# Fitting a minibinder to a stress-response A/B barrel protein

The surface covered by this binder combined a helical face with a neighbouring hydrophobic pocket, lined partly by strands and bordered by polar side chains. It belonged to a stress-response A/B barrel domain-containing protein from Spirosomataceae. All structures and binding outcomes here came from computation, not from experiment.

Target sequence: MAFACSPKEESQEVETEATSEANPITEPAEINPFIHHVYFYLNNPESKEDRDKLVEGLNKLAEVETIQAHYIGFPASTDREVIVKDYQVSWMCFFKNLEEEEMYQKDPIHLKFIEDYGHLWSTVKVYDSIGE

Starting binder, 74 residues: NLFTAFKVKVINKKTGEEININVPIMKKYLEGAYSDEAILEVVKKAARKHLGISEDDDSYEFIILEYYDYDPYI

Computed backbone of the complex, before any changes:
């Protein structure tokens, strides 16, 4: 540790943290993001048609204005014991804070999503996390 | 909670095939349904839409098995 190029690493971390608060084109979460991550377990896990319908609905749900960024994913081709791969669709959203995630939950677009697509899944697993 | 979720058995009378489907309904769409028959009609319409079953196709039977308050946190 004493022989590492400490000054650059330490200064990069400080400068990045100090200057990134108002960067309009930076990462989806500028400072202390609220991350809302949903894993969908379909009623018909082998149905590509049902998976594609869910993705269609999620693309509409992505229009909620409090979402800073979103990602729709599927289980990757990774193979280690700790990797969870039994879900069908991953829905990851970045919000400014909990208040804006709560606004998303109540948004008419979100309510219509549940109405139109809520028959597709049997259960979900949800992981909410915050930065510091 | 803004939703009631219905578990619905759908029977194809021609084949005998049965499936169960979860049908979330906004509670506001149930406010005028004062009878079990009226509730069933609301739920059947949604289930038909989800399954692609035409409104004039009378070869299907719909049975509400259970319902519960639904608070989706998606």
């Amino acid at each position: 540790m004493a022989f590492a190029c400490s000054p650059k690493e330490e200064s990069q971390e400080v400068e990045t943290e100090a200057t990134s608060e108002a960067n309009p084109i930076t990462e989806p979460a500028e400072i202390n993001p609220f991350i809302h991550h949903v894993y969908f377990y379909l009623n018909n896990p082998e149905s590509k048609e049902d998976r594609d319908k869910l993705v269609e609905g999620l693309n509409k749900l992505a229009e909620v204005e409090t979402i800073q960024a979103h990602y729709i994913g599927f289980p990757a081709s990774t193979d280690r014991e700790v990797i969870v791969k039994d879900y069908q669709v991953s829905w990851m959203c970045f919000f400014k804070n909990l208040e804006e995630e709560e606004m998303y939950q109540k948004d008419p677009i979100h309510l219509k999503f549940i109405e139109d697509y809520g028959h597709l899944w049997s259960t979900v697993k949800v992981y909410d996390s915050i930065g510091e | 909670n803004l939703f009631t979720a219905f578990k619905v058995k759908v029977i194809n009378k021609k084949t005998g095939e049965e499936i169960n489907i979860n049908v979330p309904i906004m509670k506001k769409y149930l406010e005028g349904a004062y009878s079990d028959e009226a509730i069933l009609e609301v739920v059947k319409k949604a289930a038909r839409k989800h399954l692609g079953i035409s409104e004039d196709d009378d070869s299907y039977e719909f049975i509400i098995l259970e319902y519960y308050d639904y608070d989706p946190y998606i």

On the helical face, binder residues L2, F3, P24 and M26 covered a patch around target L111 and I114, while binder I21, K49 and H50 met the end of the helix around target D116 and H119. The binder's tail, P72 to I74, reached the pocket and its rim. Each variant was compared with the baseline, the best design up to that point.

## The tail and the helical face

Variant 1 combined F3L, N22G and I74R. F3, on the binder's first strand, had rested against target L111, I114 and E115, and N22 had grazed G118 and H119. The terminal I74 had occupied the pocket of target F40, I114, W121 and V124, its backbone hydrogen-bonded to H36 and Y104. Predicted binding was far weaker, and the binder could not be placed reliably. A charged arginine in a hydrophobic pocket was a plausible cause, though no swap was isolated.

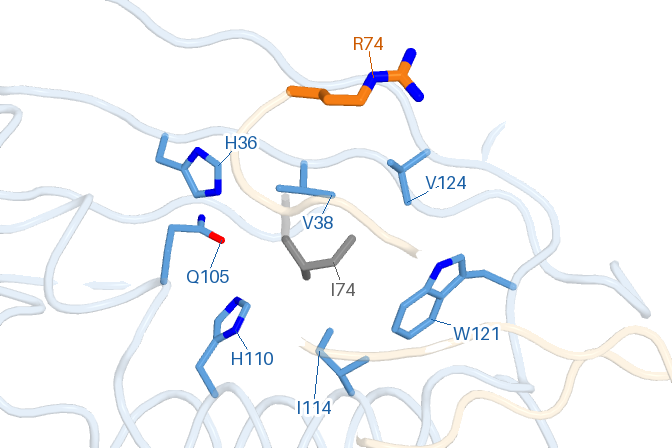
I74R overlaid on the earlier pose near target I114, W121 and V124, with the old side chain gray, the new one orange and target residues blue. Each close-up shows one of several predicted models, with close polar atoms joined by dashes; some don't hold up in repeat predictions, and the text doesn't count them.

Variant 2 carried F3R, P72N and Y73F. Like F3, P72 had touched target I114. Y73 had lain against target H36, Q105 and V126 and hydrogen-bonded to E101 and D128. The variant scored far below the baseline and gave no dependable complex. Losing the tyrosine hydroxyl and putting polar groups beside I114 could both have contributed.

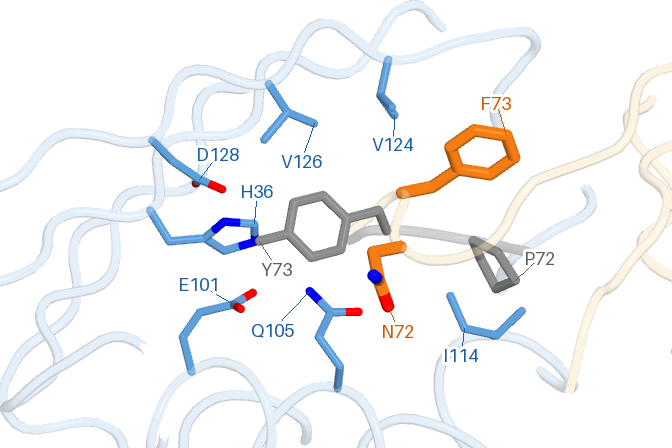
Y73F and P72N beside target E101, I114 and D128.

In variant 3, Y29H changed a loop residue that had skimmed target E115, and H50K changed a helix residue that had contacted D116 and hydrogen-bonded to H119. The pair was predicted to be very harmful. No clear binding arrangement emerged, perhaps because lysine could not reproduce the histidine ring's fit.

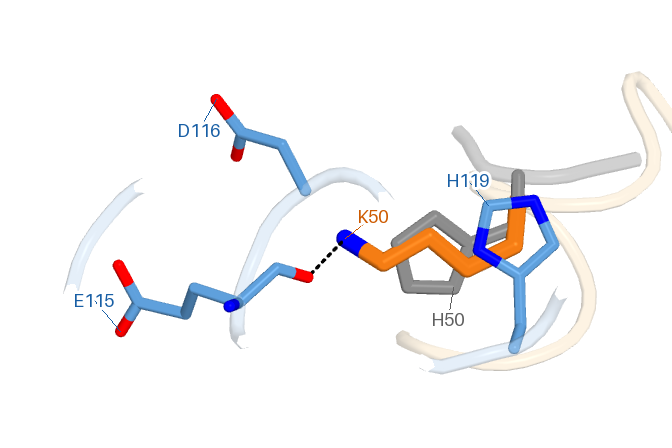
H50K near target E115, D116 and H119.

Variant 4 altered only the tail, with Y73W at the polar rim and I74L in the pocket. These swaps were predicted to diminish binding. L74 kept the pocket's hydrophobic contacts, but W73 touched only target Q105. The lost hydrogen bonds to E101 and D128 were the likelier cost.

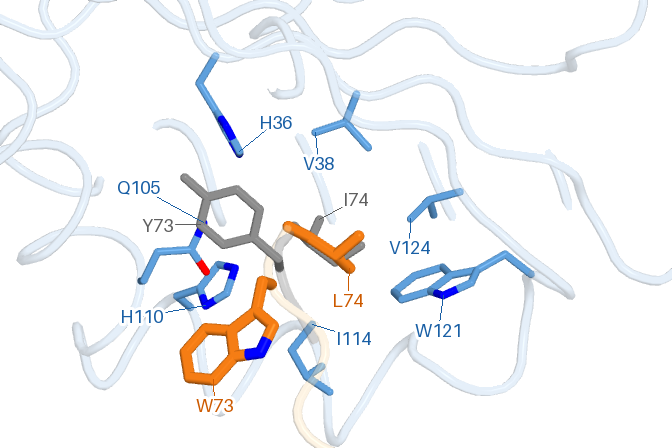
I74L and Y73W among target H36, Q105, I114 and W121.

Variant 5 brought together N22D, M26L and I74A. On the second strand, N22 had made little contact and M26 had leaned on target L111, while I74 had filled the pocket. Predicted binding was much weaker, with no trustworthy placement. Alanine may have left too much of the pocket empty, although the strand swaps could have shared the blame.

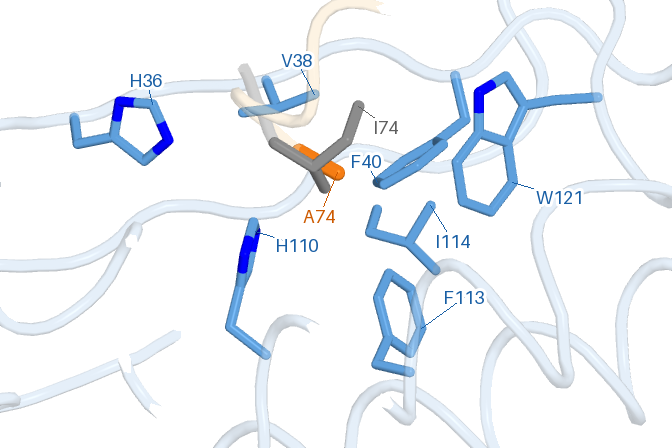
I74A with target F40, F113, I114 and W121.

Variant 6 paired I21T, at a strand residue lying against target H119, with Y73K, at the partner of E101 and D128. It scored far below the baseline. T21 made only glancing contact, and K73 formed no salt bridge with either acid. Opposite charge alone apparently could not substitute for tyrosine's shape and hydroxyl.

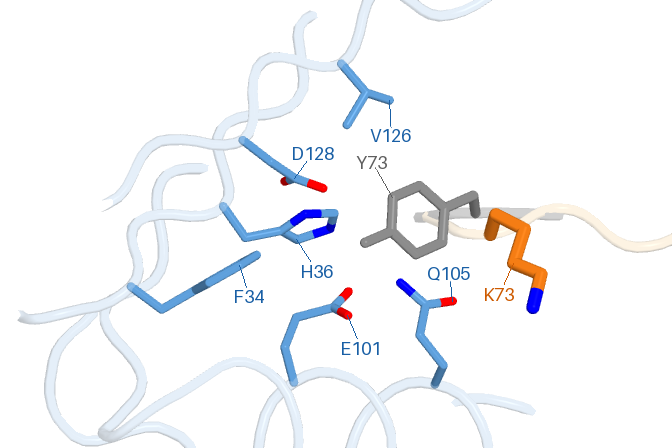
Y73K near target H36, E101, V126 and D128.

## The helix edge and the second strand

Variant 7 introduced H50L and P72V, where histidine had met target D116 and H119 and proline had met I114. Together they were predicted to diminish binding sharply, and the binder's position became uncertain. Leucine could not supply histidine's side-chain hydrogen bond, and valine may have loosened the tail.

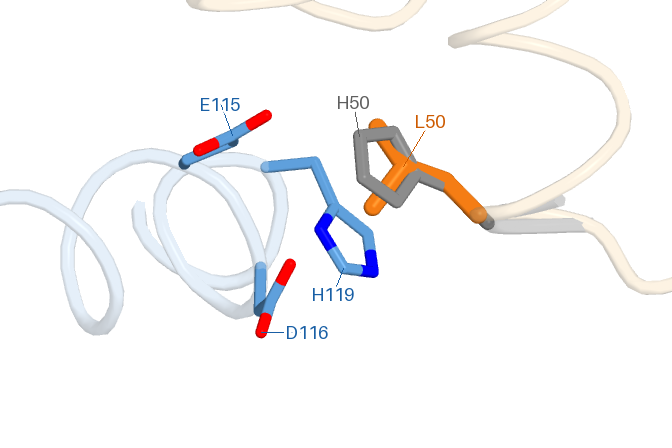
H50L overlaid on the earlier pose beside target D116 and H119.

Variant 8 made the swaps I25L and Y29R. I25, on the second strand, had lacked a steady partner, and Y29 had only brushed target E115. Predicted binding was stronger, and both swaps entered the baseline. L25 and R29 now touched E115, with R29 forming a salt bridge, and the backbone of binder M26 gained a hydrogen bond to the same glutamate. Engaging this acid more fully probably explained the gain, though neither swap was tested alone.

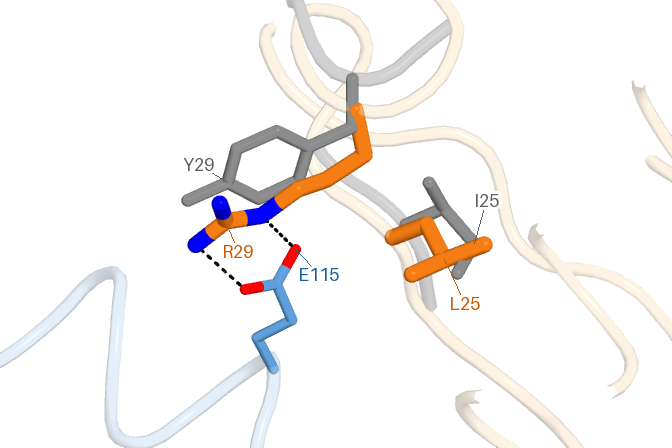
Y29R and I25L beside target E115.

Variant 9 changed the second strand through I21V, L25V and M26H. I21 had contacted target H119, L25 had contacted E115, and M26 had spanned L111 and E115. The set scored far below the new baseline. Neither valine held a steady contact, and H26 only grazed the helix, without the backbone hydrogen bond. Shorter or more polar side chains seemed to have loosened the strand's hold.

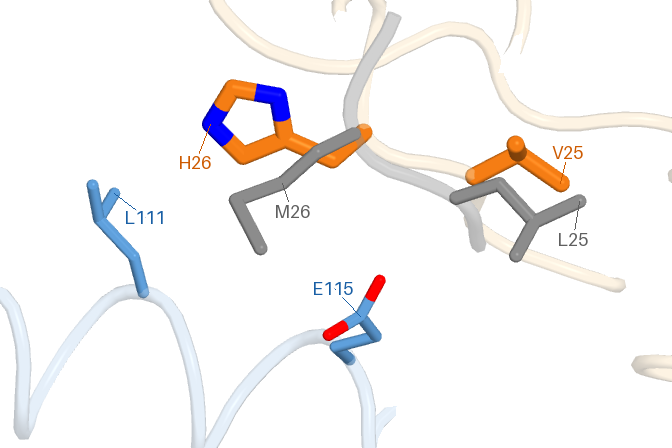
M26H and L25V near target L111 and E115.

Variant 10 combined L2F, M26E and Y73H. L2 and M26 had shared target L111, M26 had also met E115, and Y73 had bonded to the acidic rim. The combination was predicted to be harmful. F2 kept L111 and added target K106, but E26, while retaining its backbone bond, put negative charge beside E115, and H73 lost the rim hydrogen bonds. Repulsion and the loosened rim probably outweighed the added contact.

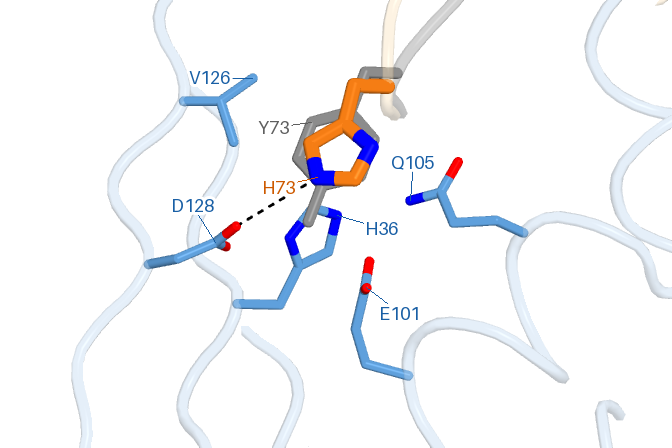
Y73H with target H36, E101, Q105 and D128.

## The first strand, the pocket and its rim

Variant 11 carried F3L, Y34D and I74V. F3 had covered target L111, I114 and E115, loop residue Y34 had made no lasting contact, and I74 had sat in the pocket. This variant scored above the baseline, and all three swaps were carried forward. L3 kept I114 and E115, while V74 retained the pocket's hydrophobic contacts and added target F113. Binder M26 also reached target K112, and binder Y70 reached I114. Slightly smaller hydrophobic side chains may have let the surfaces settle together, though the credit could not be divided. The presence of F3L here also suggested that it had not been the main problem in variant 1.

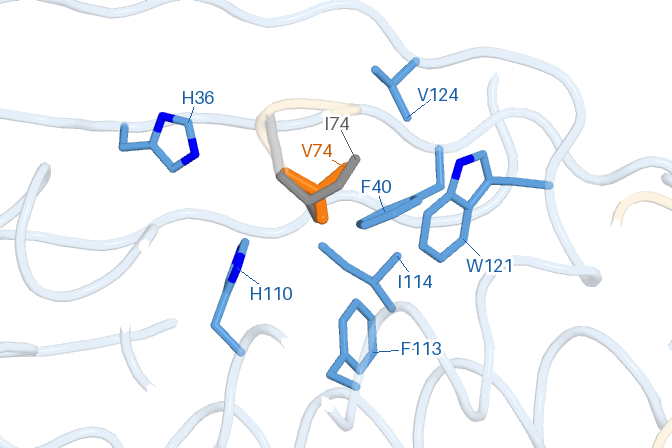
I74V among target F40, F113, W121 and V124.

In variant 12, L3D replaced the leucine on target I114 and E115, and Y73M replaced the tyrosine bonded to E101 and D128. Predicted binding became far weaker. D3 had no stable partner, M73 touched only Q105, and binder L2, I21 and P24 lost contacts too. New hydrogen bonds from binder N20 and N22 suggested a shifted fit that failed to compensate.

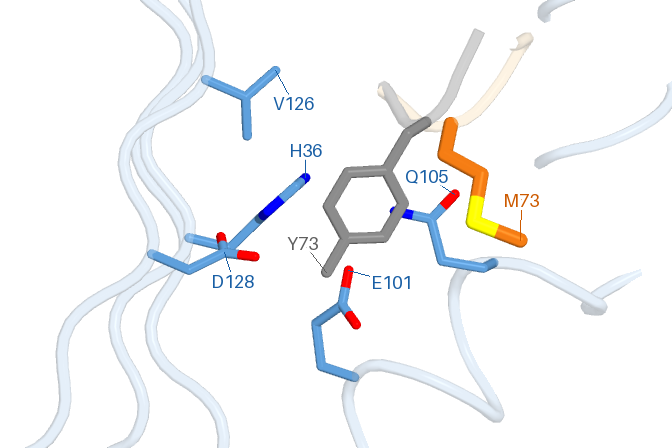
Y73M near target E101, Q105 and D128.

Variant 13 joined L3H with P72M. Both old residues had touched target I114, with L3 also on E115 and P72 by now on W121. The swaps were predicted to diminish binding greatly. H3 touched L111 and I114 and hydrogen-bonded to the L111 backbone, while M72 kept only W121. These modest contact changes did not explain so large a drop; losing proline's rigidity may have mattered.

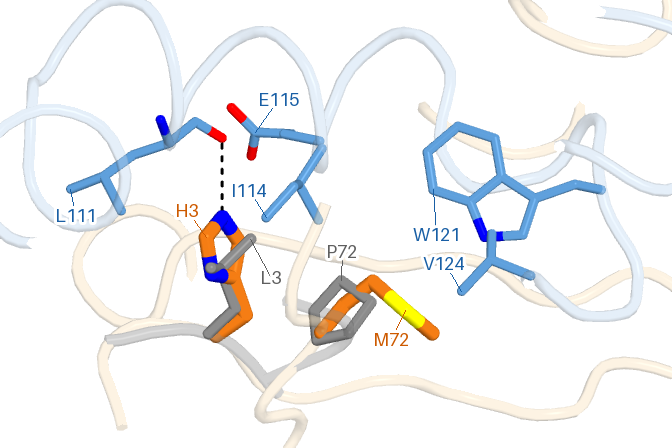
L3H and P72M with target L111, I114 and W121.

Variant 14 contained L2Y, I21V and P72L, at residues that had rested on target L111, on H119, and on I114 and W121, respectively. It scored below the baseline. Y2 held on to L111, but V21 scarcely reached H119, and L72 only skimmed Q105 and I114. Looser packing at binder positions 21 and 72 was the likely cost.

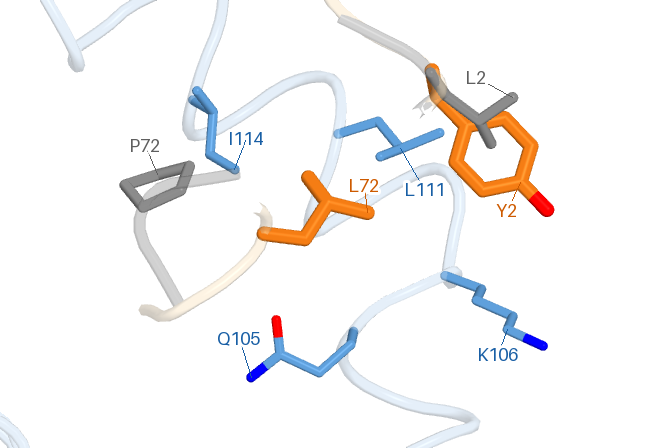
P72L and L2Y near target Q105, L111 and I114, with the old binder overlaid on the new pose.

## The middle of the helix and the terminal residue

Variant 15 applied L3F, I21M and R29D. L3 had touched target I114 and E115, I21 had touched H119, and R29 had formed the salt bridge to E115. Predicted binding was weaker. F3 and M21 both made contact with the target, but D29 set a like charge beside E115, and binder M26 lost its backbone hydrogen bond. The charge reversal offered the simplest explanation.

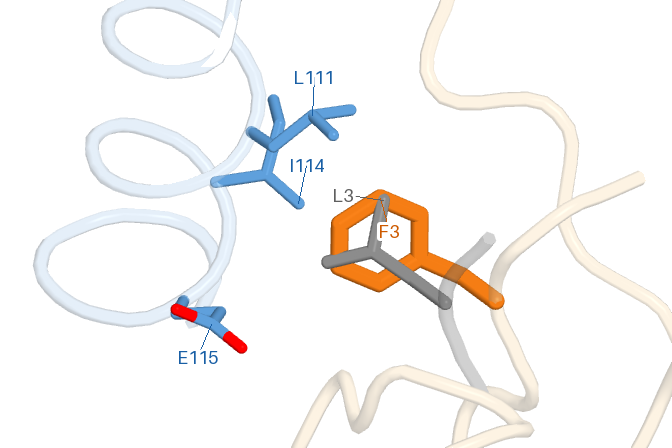
L3F beside target L111, I114 and E115.

Variant 16 paired R29K, at the salt bridge to target E115, with V74Y, in the hydrophobic pocket. The pair was predicted to be severely harmful. K29 preserved the bridge, whereas Y74 lost the pocket contacts and backbone hydrogen bonds and merely brushed Q105. Tyrosine was probably too large for the site.

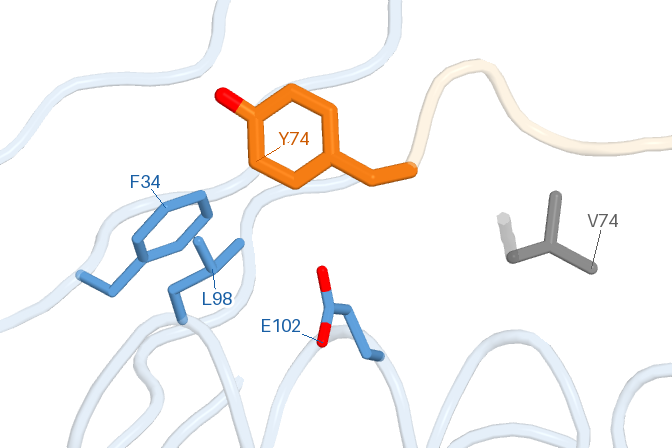
V74Y with target F34, L98 and E102, the old binder overlaid on the new pose.

Variant 17 combined L3D, P72S and V74A. All three old residues had contacted target I114, and the two in the tail had also met W121. The design scored far below the baseline, and no reliable complex was obtained. Stripping so much hydrophobic surface from around I114 was a plausible reason.

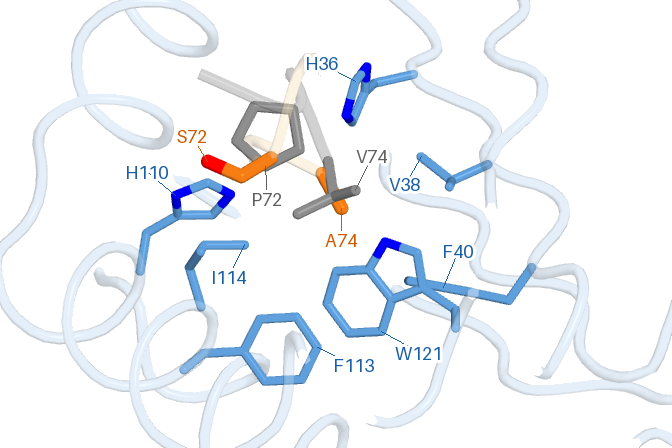
V74A and P72S near target F40, I114 and W121.

Variant 18 introduced L3A and L25F. L3 had lain on target I114 and E115, while L25 only grazed E115 in this baseline. Predicted binding was much weaker. Neither new residue kept a steady contact, and binder L2 and P24 slipped off L111 and I114, respectively. Alanine was probably too short to support that patch, though the bulky F25 may also have disturbed it.

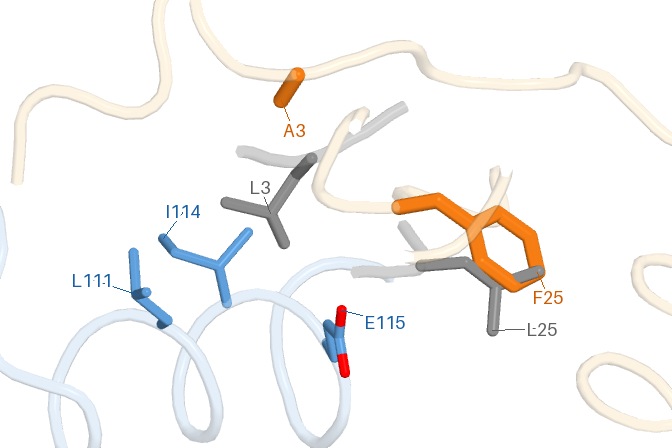
L3A and L25F beside target L111, I114 and E115.

## The whole interface

The best design was variant 11, which carried F3L, I25L, Y29R, Y34D and I74V. Its predicted binding was far stronger than that of the starting design, and its interface was modelled with confidence.

Final sequence: NLLTAFKVKVINKKTGEEININVPLMKKRLEGADSDEAILEVVKKAARKHLGISEDDDSYEFIILEYYDYDPYV

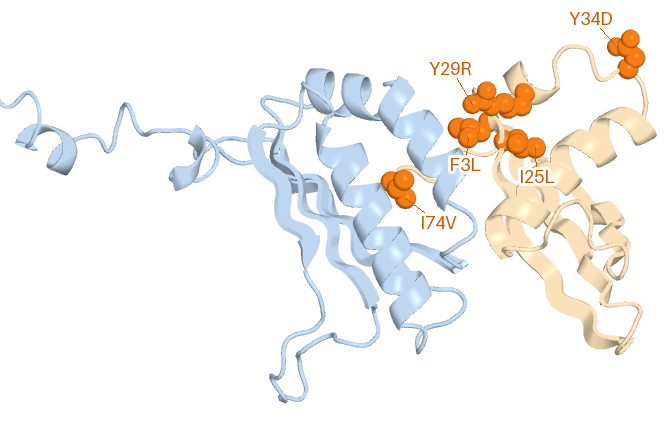
The final complex, with the target pale blue, the binder pale orange and side chains that differ from the start as orange spheres.

Because every variant combined swaps, the preferences at single positions remained inferences. In the binder's tail, the predictions favored proline at 72, tyrosine at 73 to hydrogen-bond with target E101 and D128, and a compact branched hydrophobic residue at 74, valine or isoleucine, to fill the pocket while its backbone bonded to target H36 and Y104.

Along the helix, they favored hydrophobic side chains at binder positions 2, 3, 24 and 26 over target L111 and I114, with binder I21 and H50 against target H119. Target E115 was best served by a positive residue at binder position 29, alongside L25 and the backbone of M26.

The predictions disfavored designs that replaced binder P72, Y73 or H50, shortened I21, made position 3 tiny or polar, placed an acid beside target E115, or offered the pocket a charged, aromatic or very small side chain.